The target is the translationally-controlled tumor protein homolog from Diadema.

Target sequence: MIVYKDIFSGDELFSDAFKIETIGEGLLIRIHGKRITESNDIDDSMIGGNASAEEAAEGLDDSSVTGIDVVMKARMTEVAPFTLKQYKKLIKPYLKRVMDARKEELARLKEEGQTEKAEQLEAELQNFKDHMSSVLEEHILKPFEEKAFAFYQLESNNEEAMIPLMYYPDGETRPYMYFFKLGMKEEKF

Starting binder: SPEEGLTPDERFLYELQILLNQPGEEITPNGVSPNDEKDDEEARAFLRVWREEGPAAAAALAAAQ

Here is the predicted structure of the unmutated complex.
Amino acid sequence: MIVYKDIFSGDELFSDAFKIETIGEGLLIRIHGKRITESNDIDDSMIGGNASAEEAAEGLDDSSVTGIDVVMKARMTEVAPFTLKQYKKLIKPYLKRVMDARKEELARLKEEGQTEKAEQLEAELQNFKDHMSSVLEEHILKPFEEKAFAFYQLESNNEEAMIPLMYYPDGETRPYMYFFKLGMKEEKF
Amino acid sequence: SPEEGLTPDERFLYELQILLNQPGEEITPNGVSPNDEKDDEEARAFLRVWREEGPAAAAALAAAQ
Repeated sequence: MIVYKDIFSGDELFSDAFKIETIGEGLLIRIHGKRITESNDIDDSMIGGNASAEEAAEGLDDSSVTGIDVVMKARMTEVAPFTLKQYKKLIKPYLKRVMDARKEELARLKEEGQTEKAEQLEAELQNFKDHMSSVLEEHILKPFEEKAFAFYQLESNNEEAMIPLMYYPDGETRPYMYFFKLGMKEEKF
Repeated sequence: SPEEGLTPDERFLYELQILLNQPGEEITPNGVSPNDEKDDEEARAFLRVWREEGPAAAAALAAAQ
């Protein structure tokens, strides 16, 4: 099982239990969200069959929670809908922090003699530097108003951490969620 | 061209600035501008106010920024 965590906060993002799509030259991860409800298993047939009004009321009092699976599992919180101007203020320093952190990690891997990991990271970092701006423009900035993104804060509310984005494609009931590939680290269990 | 002779890091930072700078912000070789710290603080303050005080307070803060 692989768990993906934010490189700055260590907060969990998702695991390989989700279908992980790589888009944008491998720089964005896309998760197809699914609406779920965490509640007691009380349905209309059970209520209509043998359930009393008291049992139905107690079922309603069991604090059933509905939300998107990846958001609920990672305990993310929806935050303010940024304007494009505000998002640009947020994302520019974030992407600079990602580059700087990955350069430091690359230097450490080389010093430790972790050649295979260093070669992999070096290729990913070069790809990030070559393509991240065009990927950001194509998938997020250009369609910003059209997609009407929702934004999420990770469990710890760490202000240096990634801000995942969510949108519903036109006419769809399931959203996509975007994460920055180089802003996450993998942990094997 | 302004990109000629840049290191890979400098080219990345140049492209980010072209794409993400606020109007009137200057392009710098290291991607640091006089407004970066202020802009970052404004975005973080917006997140904190939204979380701690709610949407109406955050909208008021954004209008004042």

None of these binders has been made or assayed; all structures and outcomes are computed predictions.

Q: In binder helix 1, Leu20 rests against target Lys88, Ile91, Lys92, Leu136 and Leu141; in helix 2, Trp50 covers target Val79 and Ala80. What do p.Leu20Ala and p.Trp50Tyr do?

A: The variant scores about level with the start, which remains the incumbent. Ala20 keeps only the lysines, while Tyr50 keeps both partners. Leucine's hydrophobic contacts may be dispensable, unless the tyrosine offsets their loss.

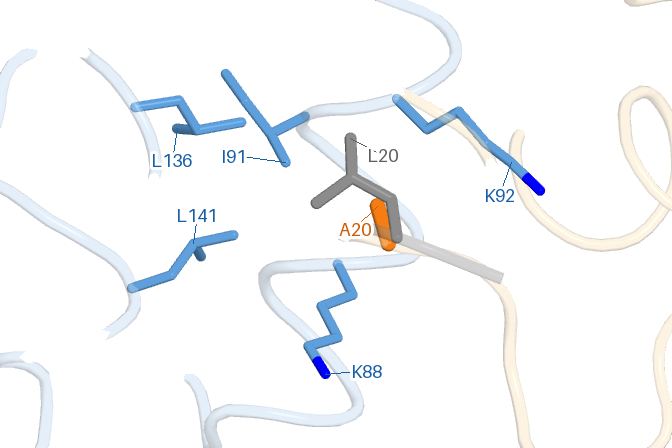
Binder p.Leu20Ala, old side chain gray and new orange, with target Lys88, Ile91, Lys92, Leu136 and Leu141 in blue. In every panel, a dashed line is a polar contact in that particular model; the description keeps to bonds found in a majority of the models.

Q: In helix 2, Asp39 lies against target Lys89, and Phe46 against target Ala80 and Phe82. How do p.Asp39Asn and p.Phe46Tyr fare?

A: They score above the incumbent and are kept. Asn39 still meets Lys89. Tyr46 retains its packing, reaches target Gln86 and hydrogen-bonds to the target's Pro81 backbone. That bond plausibly helps, though neither substitution is tried alone.

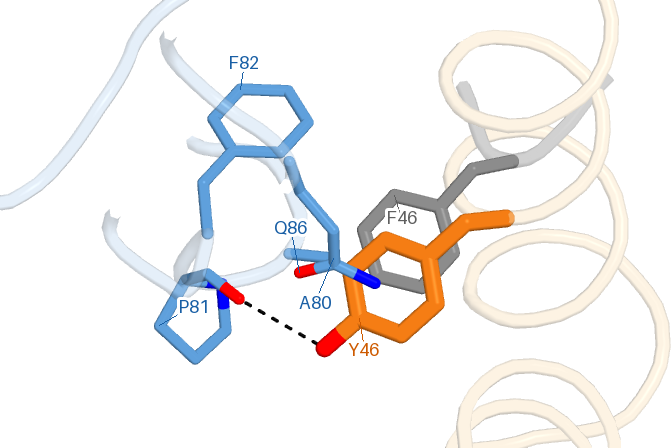
Binder p.Phe46Tyr with target Ala80, Pro81, Phe82 and Gln86.

Q: The binder's loop residue Asn21 hydrogen-bonds to target Lys92, and Asp40 in helix 2 touches target Pro93. What follows from p.Asn21Phe and p.Asp40His?

A: This trial scores below the incumbent. Phe21 only grazes target Lys88, while His40 stays on Pro93. Removing a hydrogen bond and an acid beside a basic target helix may be the cost.

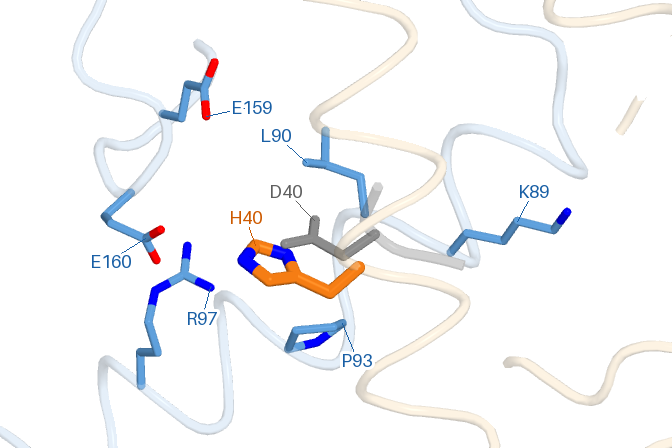
Binder p.Asp40His with target Lys89, Leu90, Pro93 and Arg97.

Q: Leu19 in helix 1 contacts target Ser133, Leu136, Glu137 and Leu141, its backbone bonding to Lys88. Arg44 in helix 2 touches target Glu159, near Arg97. What about p.Leu19Tyr with p.Arg44Val?

A: The pair scores far below the incumbent, and no reliable binding arrangement emerges. Tyrosine may crowd leucine's site, and branched valine may weaken its helix.

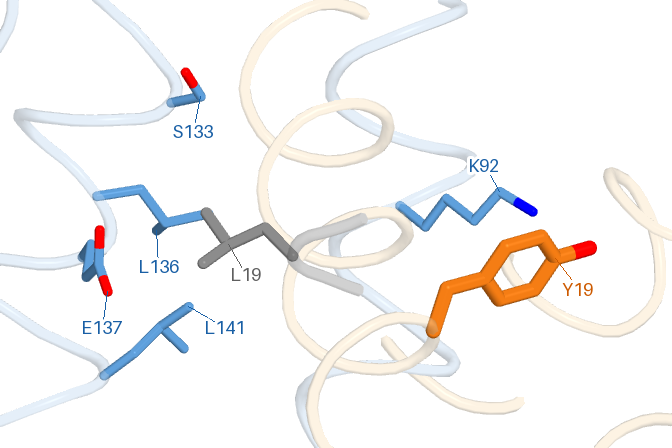
Binder p.Leu19Tyr, overlaid on the earlier pose, with target Ser133, Leu136, Glu137 and Leu141.

Q: Binder Gln17 (helix 1) and Glu25 (loop) graze target Lys92. In helix 2, Asp40 touches target Pro93 and Arg48 forms a salt bridge with target Glu159. How do p.Gln17Met, p.Glu25Ile, p.Asp40Ser and p.Arg48Lys compare?

A: They score far below the incumbent. The binder cannot be placed with confidence, so contacts offer no explanation, though losing two acids near target lysines could matter.

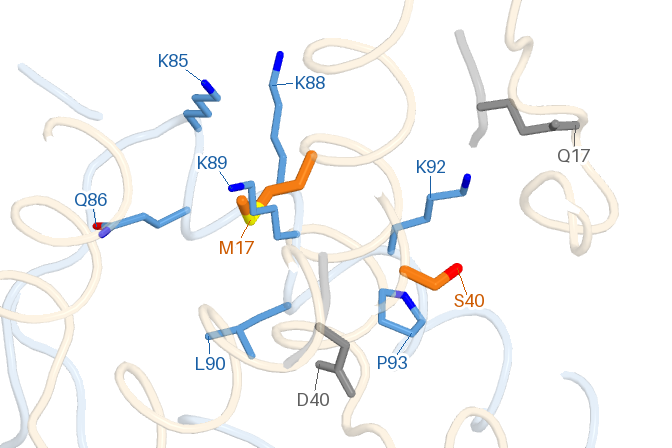
Binder p.Asp40Ser and p.Gln17Met, overlaid on the earlier pose, with target Lys89, Lys92 and Pro93.

Q: Asp9 in helix 1 forms salt bridges with target Lys103 and Lys129. Binder Leu19 and Leu20 share target Leu136, and loop residue Gln22 bonds to the target's Lys85 backbone. What happens with p.Asp9Trp, p.Leu19Trp, p.Leu20Trp and p.Gln22Trp?

A: The variant scores far below the incumbent, with no dependable placement. Four bulky rings probably overfill the interface, and tryptophan cannot form salt bridges.

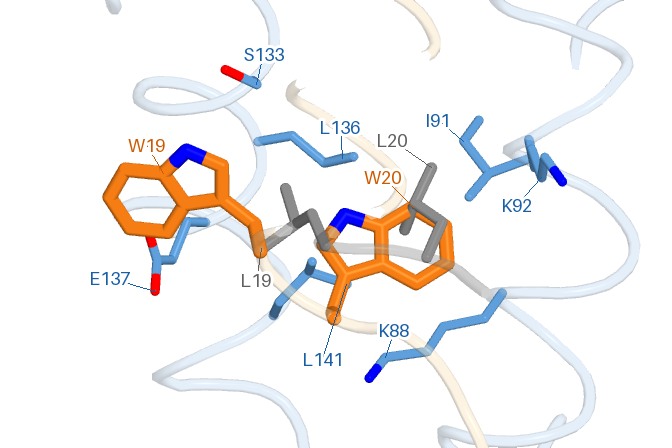
Binder p.Leu20Trp and p.Leu19Trp, overlaid on the earlier pose, with target Ile91, Leu136 and Leu141.

Q: In helix 2, Ala43 touches target Leu90, and Trp50 now lies on target Ala80 and Pro81. Where do p.Ala43Thr and p.Trp50Ser land?

A: They score above the incumbent and carry forward. Thr43 keeps Leu90, Ser50 hydrogen-bonds to the Ala80 backbone, and binder Leu47 gains target Gln153 and Ile163. A small polar residue may let the helix settle better, although threonine could also contribute.

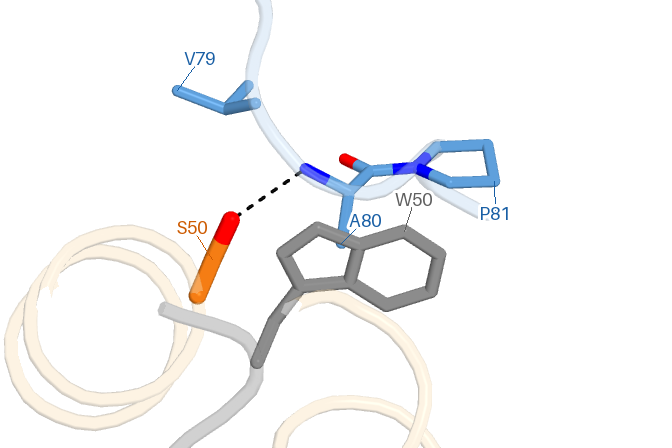
Binder p.Trp50Ser with target Val79, Ala80 and Pro81.

Q: Binder Asp9 pairs with target Lys103 and Lys129, and Leu20 contacts target Ile91 and Leu136. In helix 2, Leu47 meets target Val79, Phe82, Gln153 and Ile163, while Arg51 bonds to target Gln153. What do p.Asp9Gln, p.Leu20Ile, p.Leu47Ile and p.Arg51Lys yield?

A: This set scores far below the incumbent. The binder shifts: Gln9 bonds to target Glu137, Ile20 moves to target Phe128 and Lys129, Ile47 keeps only Phe82, and Lys51 bonds to target Gln153 and Asn157. The lost salt bridges may have held helix 1 in register.

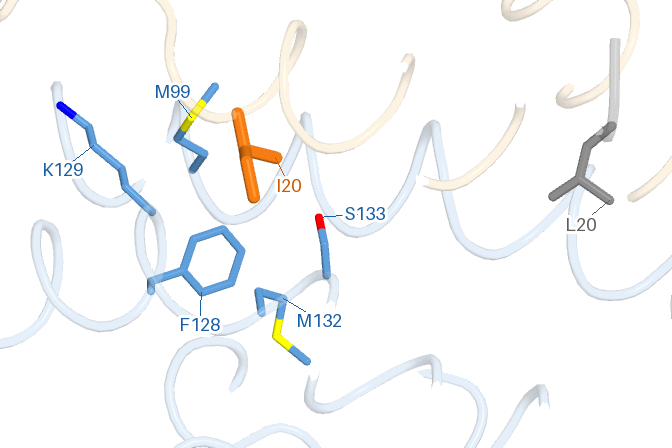
Binder p.Leu20Ile, with the old binder overlaid on the new pose, near target Phe128 and Lys129.

Q: Binder Asp9 also rests on target Met99, and Glu42 in helix 2 pairs with target Lys89. What is the effect of p.Asp9Val and p.Glu42Gln?

A: Together they score far below the incumbent. The binder moves, leaving Val9 skimming target Leu84, Lys88 and Leu141, and Gln42 scarcely reaching Lys89. Charge pairing probably helps position it, but either loss could be responsible.

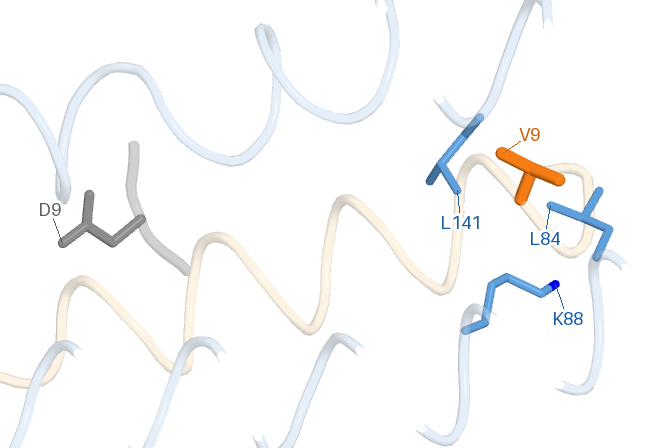
Binder p.Asp9Val, with the old binder overlaid on the new pose, near target Leu84, Lys88 and Leu141.

Q: Target Lys92 is grazed by binder Gln17 and salt-bridged by Asp36 of helix 2. The binder's loop residue Ile27 has no lasting contact, and Ser50 bonds to target Ala80. How do p.Gln17Ser, p.Ile27Pro, p.Asp36Glu and p.Ser50Met fare?

A: They score far below the incumbent. Ser17 bonds to Lys92, Glu36 keeps the bridge and Pro27 remains unengaged. Met50 lies on target Val79 and Ala80 without serine's backbone bond. That loss, or proline constraining the loop, may outweigh the gains.

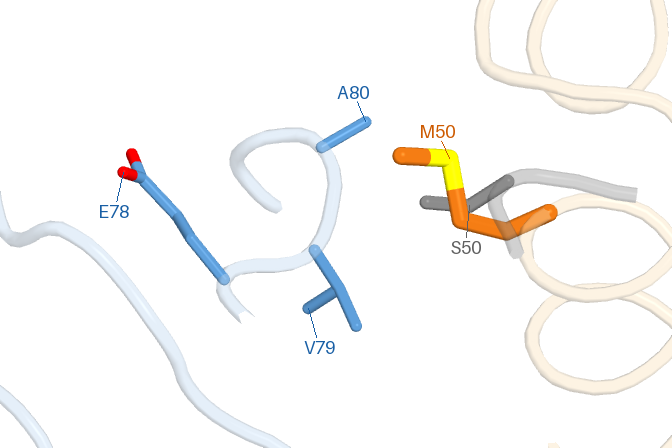
Binder p.Ser50Met with target Glu78, Val79 and Ala80.

Q: Leu16 in helix 1 sits against target Leu95, binder loop residues Glu25 and Ser33 brush target Lys92, and Glu42 pairs with target Lys89. What comes of p.Leu16Glu, p.Glu25Tyr, p.Ser33Ala and p.Glu42Ala?

A: The result scores far below the incumbent and lacks a convincing pose. Likely causes include placing a charge on a hydrophobic patch and removing a salt bridge.

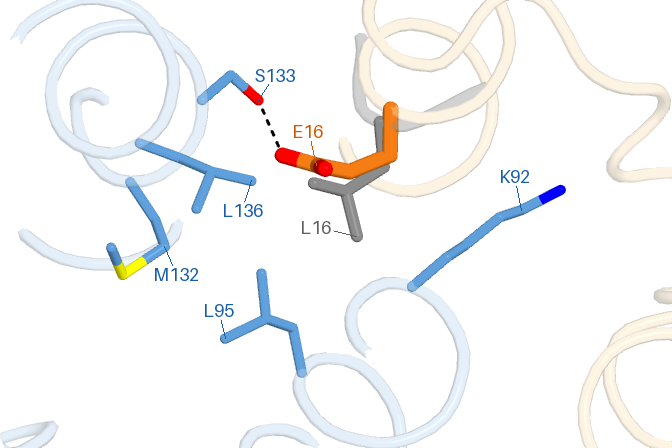
Binder p.Leu16Glu with target Leu95, Met132 and Leu136.

Q: Glu15 in helix 1 lightly contacts target Lys129, Asp130 and Ser133, while binder Tyr46 lies along the target's Ala80 to Phe82 loop. What about p.Glu15His and p.Tyr46Thr?

A: This pair scores below the incumbent. His15 just brushes Ser133, and Thr46 hardly reaches target Phe82 and Gln86. Threonine seems too short to replace tyrosine's packing and backbone bond.

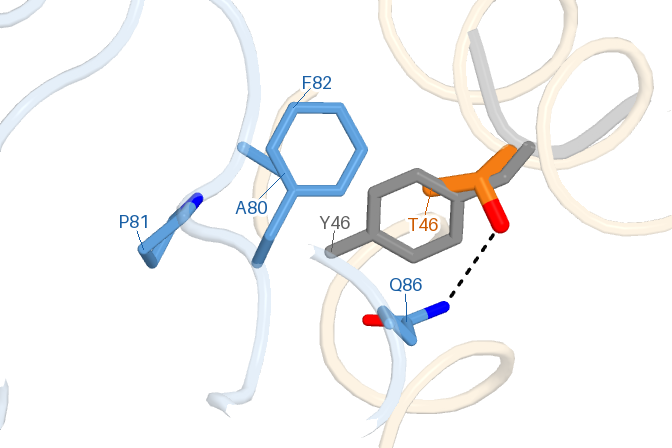
Binder p.Tyr46Thr with target Ala80, Pro81, Phe82 and Gln86.

Q: Binder Tyr14 (helix 1) and Asn35 (helix 2) have no persistent partners, Glu15 skims target Asp130 and its neighbors, and Asn21 bonds to target Lys92. Where do p.Tyr14Arg, p.Glu15Arg, p.Asn21Arg and p.Asn35Gln land?

A: The variant scores above the incumbent and replaces it. Of the four, only Arg15 steadily engages the target, bonding to the Asp130 backbone. Binder Phe12 also gains target Met132. Arginine's reach may help, and Asn21's bond is evidently expendable here.

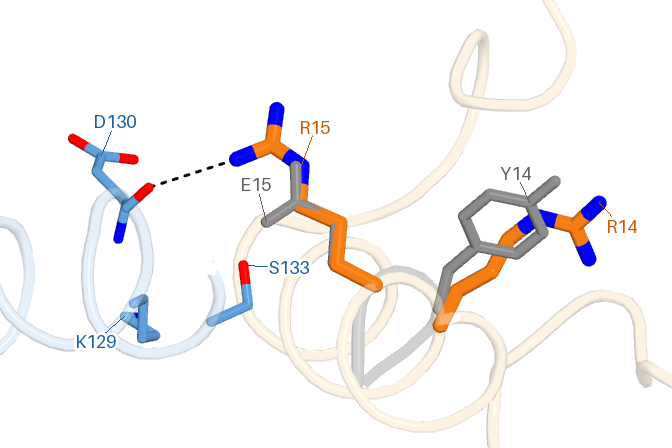
Binder p.Glu15Arg and p.Tyr14Arg with target Lys129, Asp130 and Ser133.

Q: Binder Asp9 pairs with target Lys103 and Lys129, and Asp36 with target Lys92. Leu20 contacts target Ile91 and Leu136, while Ala58 in helix 3 grazes target Ala80. What follows p.Asp9Ser, p.Leu20Phe, p.Asp36Lys and p.Ala58Val?

A: This trial scores far below the incumbent, and its placement is uncertain. Lost salt bridges and a lysine facing Lys92 are plausible causes; phenylalanine may add crowding.

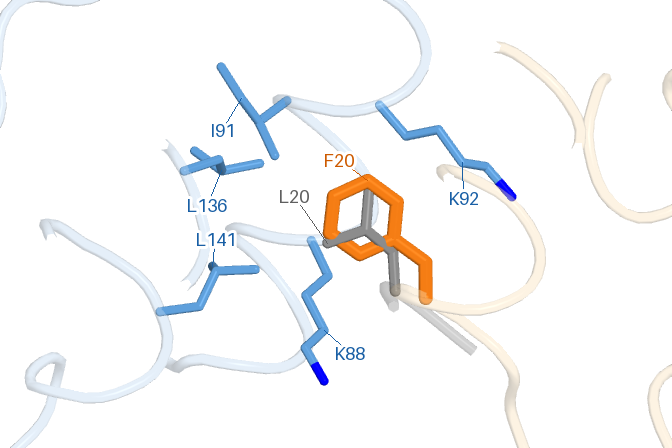
Binder p.Leu20Phe with target Ile91, Lys92 and Leu136.

Q: Binder Leu16 touches target Lys92, Leu95 and Ser133. Binder Asp36, Asn39 and Arg44 meet target Lys92, Lys89 and the Glu159/Glu160 pair, respectively. How do p.Leu16Phe, p.Asp36Arg, p.Asn39Gln and p.Arg44Ile compare?

A: They score far below the incumbent. Phe16 contacts target Leu95, Met132 and Ser133, but Arg36 and Gln39 disengage, and Ile44 merely rests on Glu159. Losing the salt bridges to Lys92 and Glu160 probably contributes.

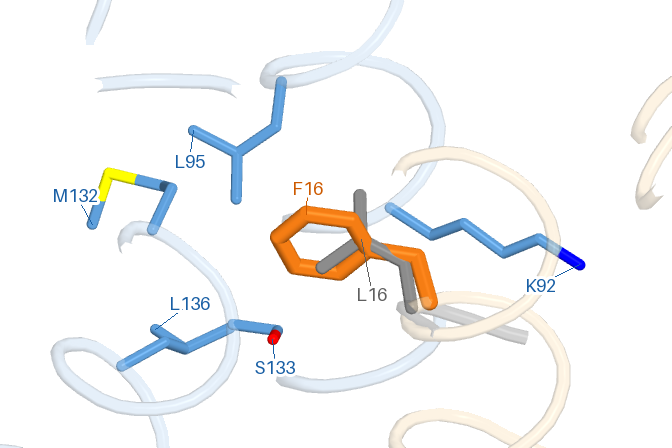
Binder p.Leu16Phe with target Leu95, Met132 and Ser133.

Q: Binder Arg48 forms a salt bridge with target Glu159, and Ala58 brushes target Ala80. What do p.Arg48Met and p.Ala58Val do?

A: The pair scores below the incumbent. Met48 has no stable partner, and binder Arg44 loses its bridge to target Glu160. Val58 gains Ala80 as binder Pro55 loses it, an exchange that apparently cannot repay the missing charge pairs.

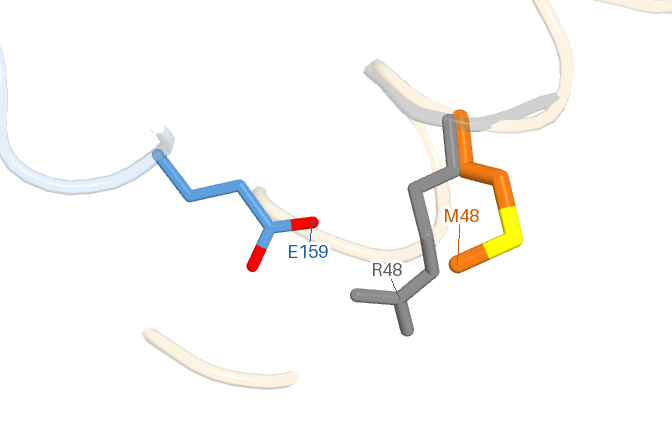
Binder p.Arg48Met with target Glu159.

The best design comes from trial 13. It scores far above the start, has a confidently predicted interface, and carries p.Tyr14Arg, p.Glu15Arg, p.Asn21Arg, p.Asn35Gln, p.Asp39Asn, p.Ala43Thr, p.Phe46Tyr and p.Trp50Ser.

Final binder: SPEEGLTPDERFLRRLQILLRQPGEEITPNGVSPQDEKNDEETRAYLRVSREEGPAAAAALAAAQ

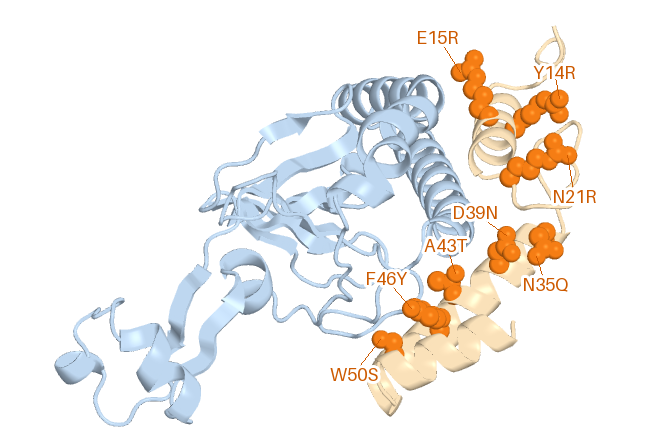
The final complex, target pale blue and binder pale orange, with side chains that differ from the start as orange spheres.

Because substitutions always come in groups, the lessons for single positions are inferences. On binder helix 1, the predictions favor a hydrophobic face of Phe12, Leu13, Leu16, Leu19 and Leu20 against the target patch around Leu95, Met99 and Leu136. On helix 2, they favor Leu47 against target Val79, Phe82 and Ile163. They also favor side chains that hydrogen-bond to the target's backbone: long Arg15, aromatic Tyr46 and small Ser50.

The favored charges are complementary, with binder acids at 9, 36 and 42 facing target lysines, and arginines at 44 and 48 facing target Glu159 and Glu160. Every trial replacing Asp9 scores far below its incumbent. The predictions argue against removing or reversing these charges, putting an acid at 16, introducing aromatic rings at 16, 19 or 20, and shortening Tyr46.